Editing a minibinder against a Salinicoccus thioredoxin

The target is a Salinicoccus thiol-disulfide isomerase or thioredoxin, possibly a single domain of it. Every structure and outcome here is computed, not measured.

Target sequence: MDAIRTYNDYKEIIRSHDTVIIKFYADWCPDCSALNHFIRPIMEEYRYMDWYELNRDEIPTAADENDVTGIPGLLIFKKGRKTAHLHPLNAKSPGDVRKFLKENL

Starting design, a 78-residue minibinder: GLSPEEKFARELVRYLRRQGQRAIRSLDELRRAMYRRFGVTSLLVNEELARRYYRAFRRYVRRLAREHGSGEYAAYLR

Here is the predicted structure of the unmutated complex.
């Protein structure tokens, strides 16, 4: 999963893709590690999508702009706008993530 | 750069300051704050992990108090 490293890259990525999926995380977050483990098969299933990850502590402006208060968060952007947000309490199983993607892609 | 535990402690202090909260005085308070702020549930169910994060928080706050000379940071330990 490609990492977004700067705010300018974040803005360019959401602007230049028709649909993009961004996982917001932090290095210290134990729940983010759990998500990383079970999301891999789902990413393979959806490998035709543009997947990125963004460390919210390194790019706090992107997190603040999108109301990312809890982590991990899985966000979908379409044509530069956030259209869906999977919050951490709803990202606890592979089934949760699959449902979210089917409903919002 | 900071270790994961130190990054955790920094984010918790930033949150507490934004909320006007000055103290986390127990392990259980830390667990609830992490759940409320970040949606983190692993600290509720994993005692050893929660204790490790709590110790890192206390170490970080003590360091801030020494570096800044402010009794303000000591309140997080009360």
């Amino acid at each position: 999963m490609d990492a977004i490293r700067t705010y300018n890259d974040y803005k360019e990525i959401i602007r230049s893709h028709d649909t993009v999926i961004i996982k917001f995380y932090a290095d210290w977050c134990p729940d983010c590690s759990a998500l990383n483990h079970f999301i891999r098969p789902i990413m393979e299933e959806y490998r035709y999508m543009d997947w990125y990850e963004l460390n919210r502590d390194e790019i706090p402006t992107a997190a603040d702009e999108n109301d990312v208060t809890g982590i991990p968060g899985l966000l979908i952007f379409k044509k530069g706008r956030k259209t869906a947000h999977l919050h951490p309490l709803n990202a606890k199983s592979p089934g949760d993530v699959r449902k979210f993607l089917k409903e919002n892609l | 750069g900071l270790s994961p535990e130190e990054k955790f402690a920094r984010e918790l202090v930033r949150y507490l300051r934004r909320q006007g909260q000055r103290a986390i005085r127990s392990l259980d308070e830390l667990r609830r704050a992490m759940y409320r702020r970040f949606g983190v549930t692993s600290l509720l169910v994993n005692e050893e992990l929660a204790r490790r994060y709590y110790r890192a928080f206390r170490r970080y706050v003590r360091r801030l108090a020494r570096e800044h000379g402010s009794g303000e940071y000591a309140a997080y330990l009360r």

The binder surrounds target W28 with P4, K7, F8 and E11 of helix 1 and M34 and F38 of helix 2. The following loop sets V40, T41 and S42 against target D31. On helix 3, L49 meets target P30, and Y53 hydrogen-bonds to the backbone of target W28.

Step 1 makes S42P and Y53Q. Loop residue S42 touches target P30 and hydrogen-bonds to D31, while Y53 holds the target's W28 backbone. Is the predicted effect on binding a gain, a loss or neutral?

Result: A large loss, with no reliable placement on the target. Proline lacks serine's hydroxyl and backbone NH, so it probably forfeits the bonds to D31, though Y53Q may also contribute.

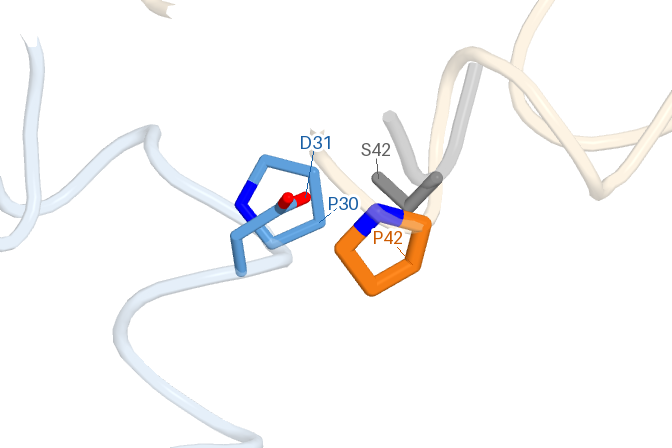
S42P beside target P30 and D31, overlaid on the earlier pose, with the old side chain gray, the new one orange and target residues blue. These views use one predicted model apiece and draw its polar contacts as dashes; the discussion ignores those that don't recur across predictions.

Step 2 makes F38V and V40K. F38 lies against target W28 and pairs backbones with I71; V40 touches target D31. Do these edits weaken or strengthen predicted binding?

Result: They weaken it greatly, leaving the pose uncertain. Valine may cover too little of W28, and lysine may be too long for its site.

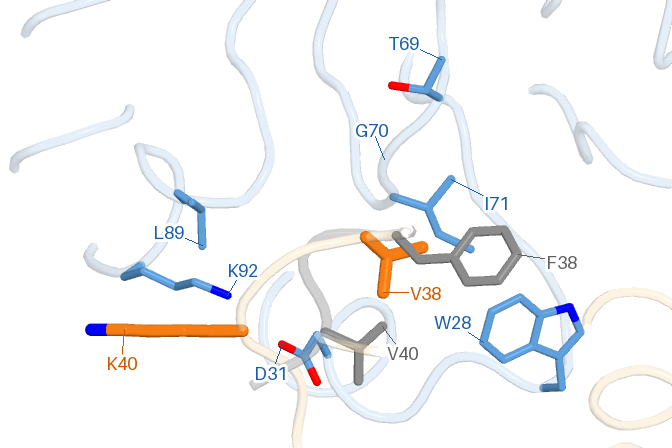
F38V and V40K on the earlier pose, near target W28, D31 and I71.

Step 3 makes R10G, F38I and Y53A. R10 in helix 1 has no lasting target contact, whereas F38 and Y53 both engage target W28. Before ordering this variant, should I expect binding to suffer?

Result: Yes, badly, and no dependable complex emerges. Losing aromatic rings around W28 is a plausible cause, and glycine could also loosen helix 1.

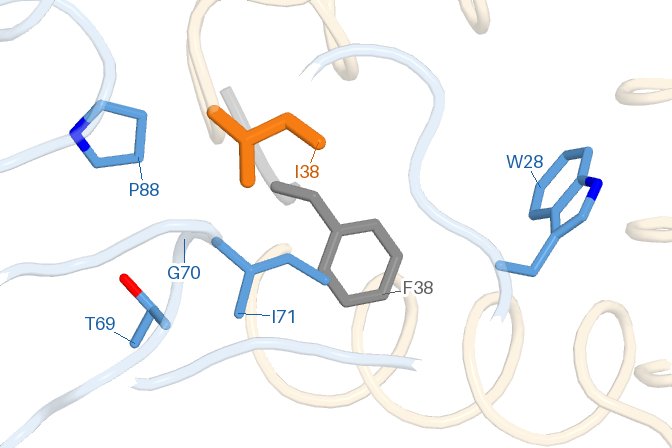
F38I near target W28, T69 and I71.

Step 4 makes D28E in binder helix 2 and S70G in a later loop, both off the interface. True or false: the variant is predicted to bind less tightly than the best design so far?

Result: False; binding is roughly equal. Neither new residue engages the target, which likely explains the tolerance. The starting design stays in place.

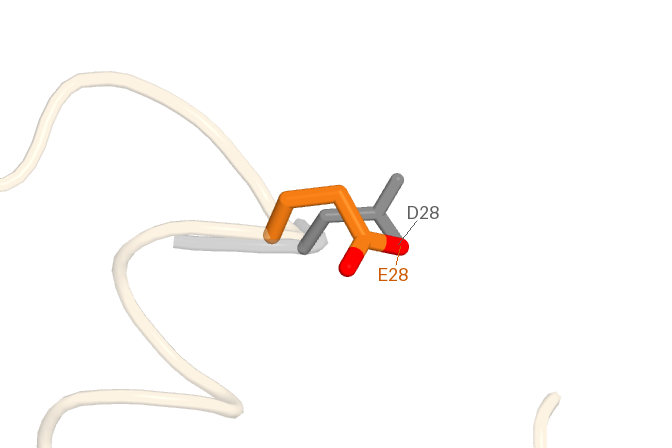
Binder edit D28E, with no target residue near enough to draw.

Step 5 makes R37L and F38E in helix 2. R37 hydrogen-bonds to the target's T69 backbone but sits near the similarly charged R56; F38 rests on target W28. Would you expect this binder to stick better?

Result: No, predicted binding is worse and the pose is unresolved. Any relief from charge repulsion is probably outweighed by putting a carboxylate where a ring meets W28.

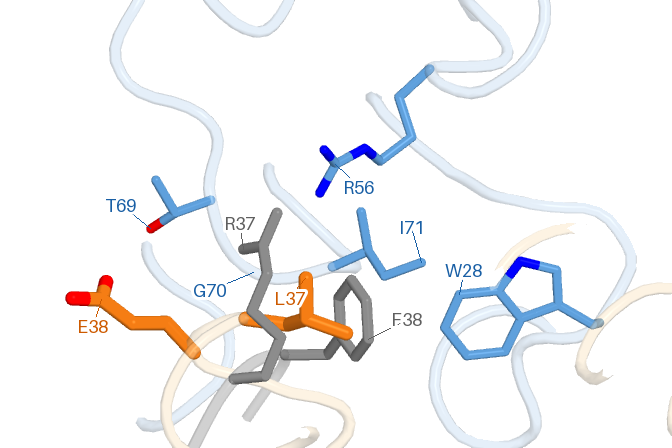
R37L and F38E near target W28, R56 and T69.

Step 6 makes K7W, V40R and S42D. K7 forms a salt bridge with target D27 and touches W28, while V40 and S42 meet target D31. Is the prediction a gain, a loss or neutral?

Result: A large loss, without a trustworthy pose. Tryptophan cannot keep the salt bridge, aspartate may repel D31, and arginine may crowd the loop.

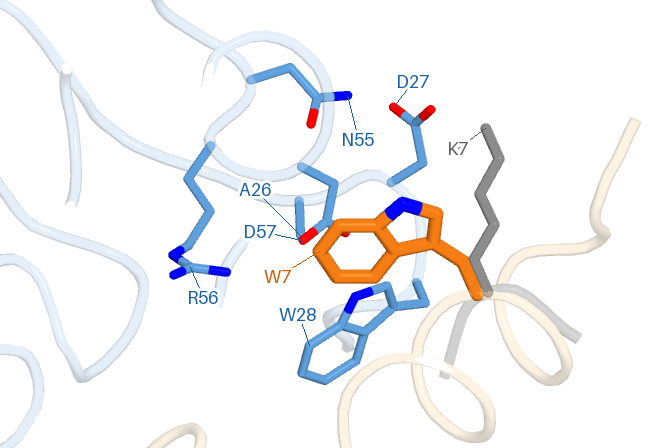
K7W on the earlier pose, near target D27, W28 and D57.

Step 7 makes P4F, T41N and L49F. P4 touches target W28, T41 hydrogen-bonds to target D31 and K92, and L49 meets target P30. Does modelled binding weaken or strengthen?

Result: It weakens sharply, and the binder finds no clear seat. Added bulk or disturbed loop hydrogen bonds could each be responsible.

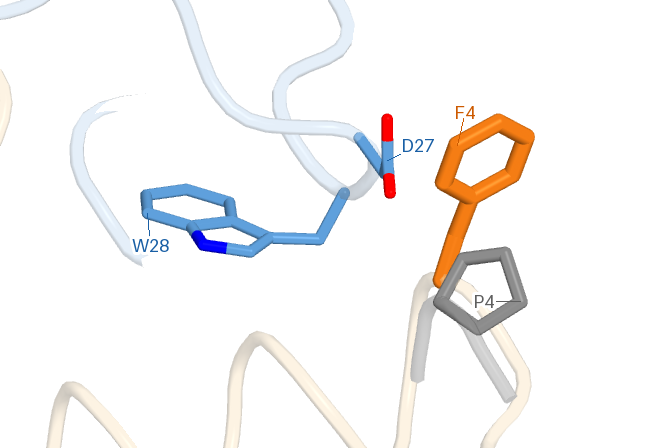
P4F on the earlier pose, beside target D27 and W28.

Step 8 makes V40R alone, replacing the loop valine that touches target D31. Before it goes on the order sheet, is it predicted to hurt binding?

Result: Yes, severely, with no credible docking. Although arginine could in principle pair with D31, this site seems to need a compact nonpolar side chain.

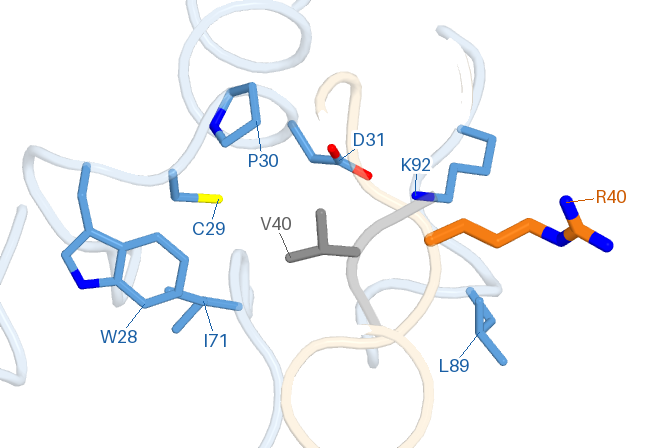
V40R on the earlier pose, among target W28, P30, D31 and I71.

Step 9 makes V45E, at a loop position with no consistent target contact. True or false: predicted binding is looser than in the best design so far?

Result: False; it is tighter, and V45E is carried forward. E45 also stays off the target, but binder V40 now reaches target W28. The benefit may be indirect, through how the loop settles.

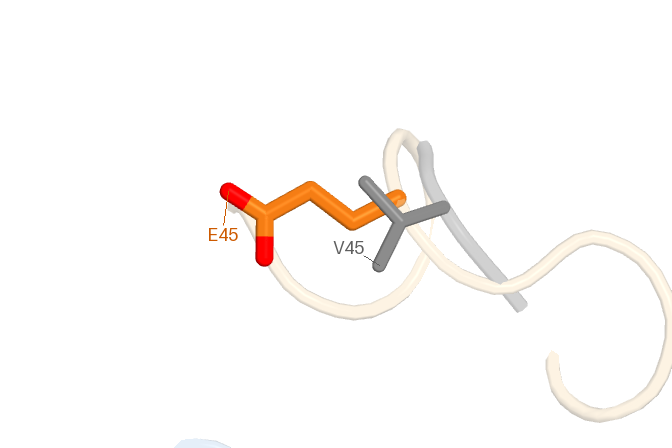
V45E, with no target residue close enough to show.

Step 10 makes F8Y and V40I. F8 lies against target W28, and V40 touches both W28 and D31. In your view, will the modelled binder stick better?

Result: Yes, far better, and both edits are kept. Y8 stays on W28, while I40 adds target P30. Binder E11 trades its packing against target W28 and D57 for a salt bridge with R56. Isoleucine's extra carbon plausibly fills the site better, but neither edit is tested alone.

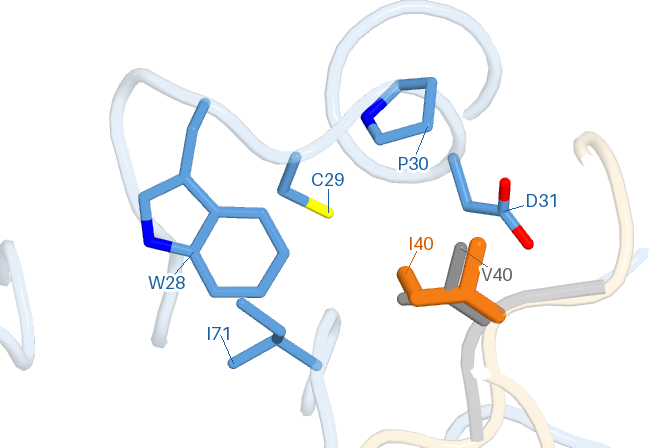
V40I among target W28, C29, P30, D31 and I71.

Step 11 makes Y8F, E11F and Y76L. Y8 touches target W28, E11 pairs with target R56 but lies near the negative D57, and Y76 in helix 4 is off the interface. Gain, loss or neutral for predicted binding?

Result: A gain, and all three are kept. F8 retains W28, F11 lies against W28 and D57, and binder I40 exchanges target P30 for I71. Replacing a repelled charge with a ring may help, though the credit cannot be divided.

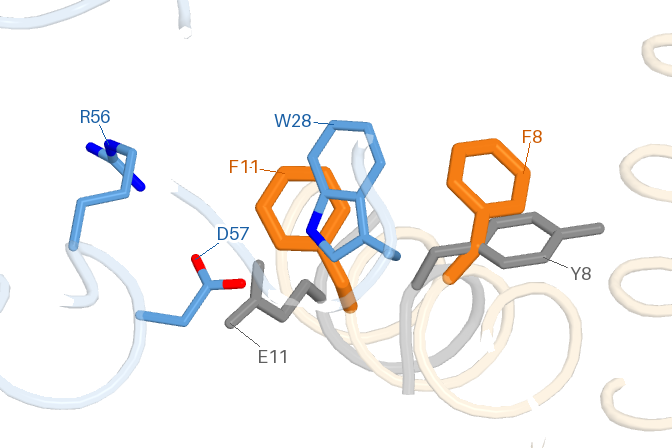
E11F and Y8F near target W28, R56 and D57, with the old binder overlaid on the new pose.

Step 12 makes L30F in binder helix 2 and A56S in helix 3, neither in steady touch with the target. Do they weaken or strengthen computed binding?

Result: They weaken it greatly. Both positions remain off the interface, yet binder I40 loses target D31 and I71 while other contacts form. Altered packing within the binder may shift the loop.

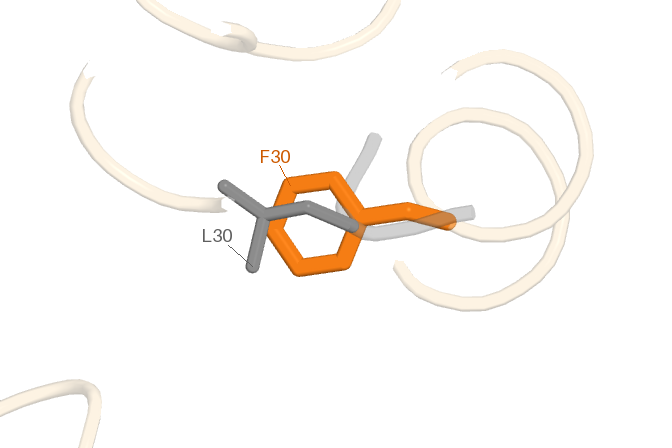
Binder edit L30F, with no target residue in drawing range.

Step 13 makes A33F and L43P. A33 in helix 2 has no regular target contact, and loop residue L43 only grazes target P30. Should I expect harm to binding if I order it?

Result: No, predicted binding improves, and both edits are kept. Neither new residue holds the target, but binder M34 gains target P30, F38 gains packing against I71, and I40 gains C29, while S42 leaves P30. Proline may steady the loop, though A33F could matter as much.

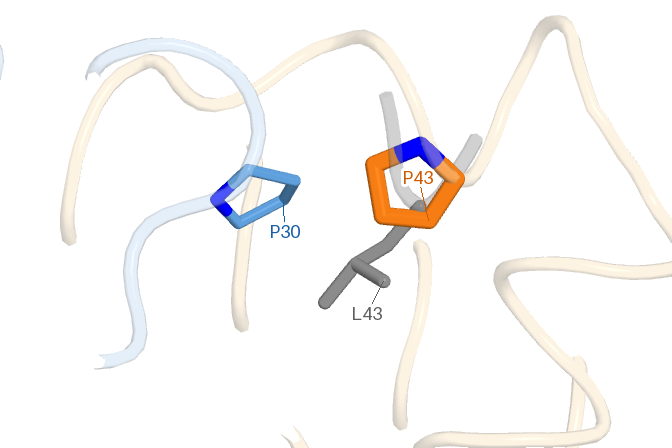
L43P beside target P30.

Step 14 makes L49I, changing the helix 3 leucine that rests on target P30. True or false: it is predicted to bind less tightly than the best design so far?

Result: True, by a wide margin. I49 only brushes P30. The side chains are the same size, so shape is the likely cause: isoleucine branches closer to the backbone.

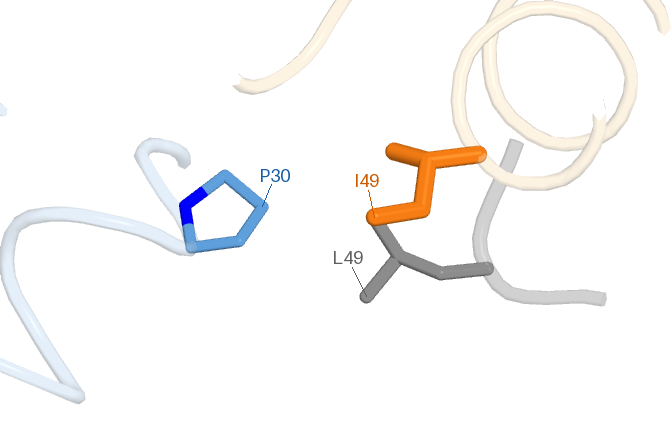
L49I beside target P30.

Step 15 makes R37Q and S42Q. R37 bonds to the target's T69 backbone near R56, and S42 bonds to target D31. Do you expect this pair to improve the grip?

Result: No, predicted binding is worse. Q37 merely skims target T69 and G70. Q42 gains packing and a hydrogen bond with target P30 but lacks serine's side-chain bond to D31, and binder T41 loses target K92. The lost bonds seem to outweigh the new contacts.

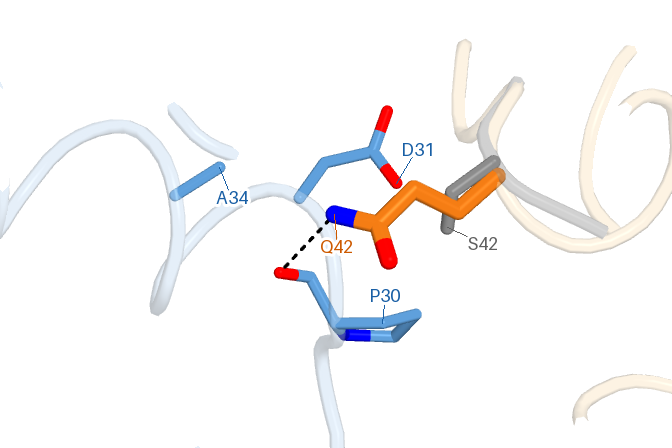
S42Q near target P30, D31 and A34.

Step 16 makes F38L, G39E and S42T. F38 lies against target W28 and I71, loop residue G39 lightly touches D31, P88, L89 and K92, and S42 bonds to D31. Is the computed outcome a gain, a loss or neutral?

Result: A large loss. L38 keeps W28 and the backbone bond but loses packing against I71. E39 engages target P88 and L89, T42 keeps the D31 bonds, and binder R37 loses target T69. The smaller leucine, or added bulk in the loop, may displace helix 2.

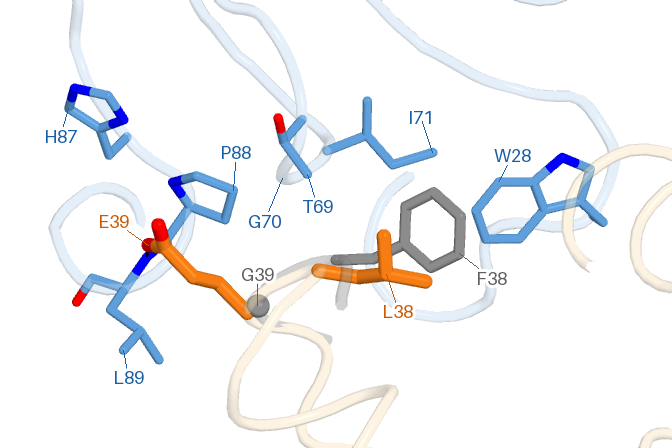
F38L and G39E near target W28, I71, P88 and L89.

Step 17 makes F8L, I40W and L49W. F8 touches target W28, I40 nestles among W28, C29, P30, D31 and I71, and L49 meets P30. Does predicted binding weaken or strengthen?

Result: It weakens greatly, with no settled pose. The tryptophans probably overfill their sites, and leucine may cover W28 less well.

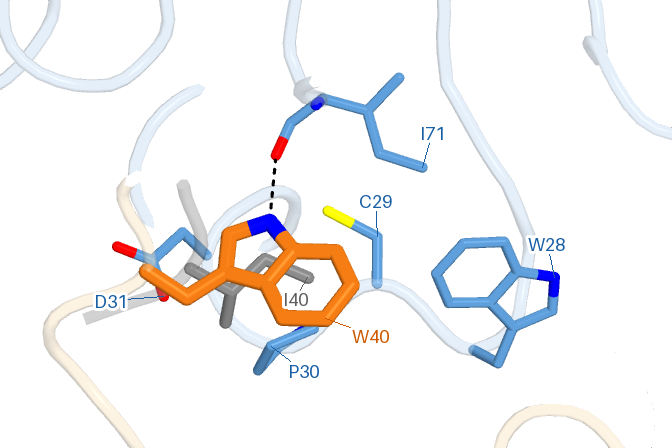
I40W among target W28, C29, P30, D31 and I71.

The best design overall comes from step 13 and carries E11F, A33F, V40I, L43P, V45E and Y76L. It is predicted to bind far better than the start, with a confidently modelled interface.

Final sequence: GLSPEEKFARFLVRYLRRQGQRAIRSLDELRRFMYRRFGITSPLENEELARRYYRAFRRYVRRLAREHGSGEYAALLR

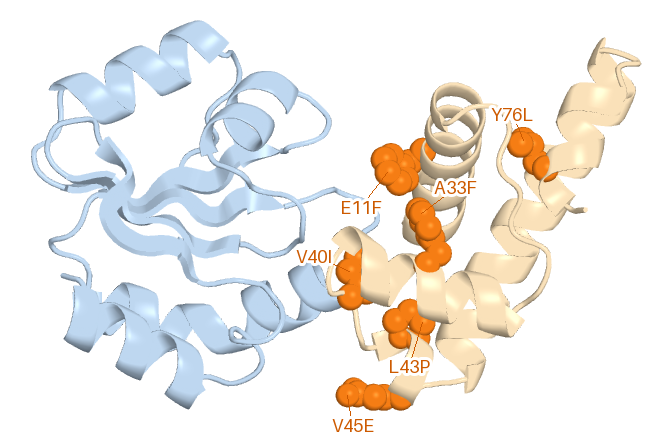
The final complex, with the target pale blue, the binder pale orange and side chains that differ from the start as orange spheres.

The predictions favor aromatic rings at binder positions 8, 11 and 38 around target W28, a compact hydrophobic residue such as isoleucine at 40, and leucine at 49 against target P30. They also favor keeping the small hydroxyl residues T41 and S42 on target D31, and the hydrogen bonds from R37 and Y53 to the target backbone. Most of these preferences rest on combined edits; the clearest things to avoid are arginine at 40 and isoleucine at 49. Large rings at either site and replacements of F38 also appear only in losing variants, and even edits off the interface can move predicted binding either way.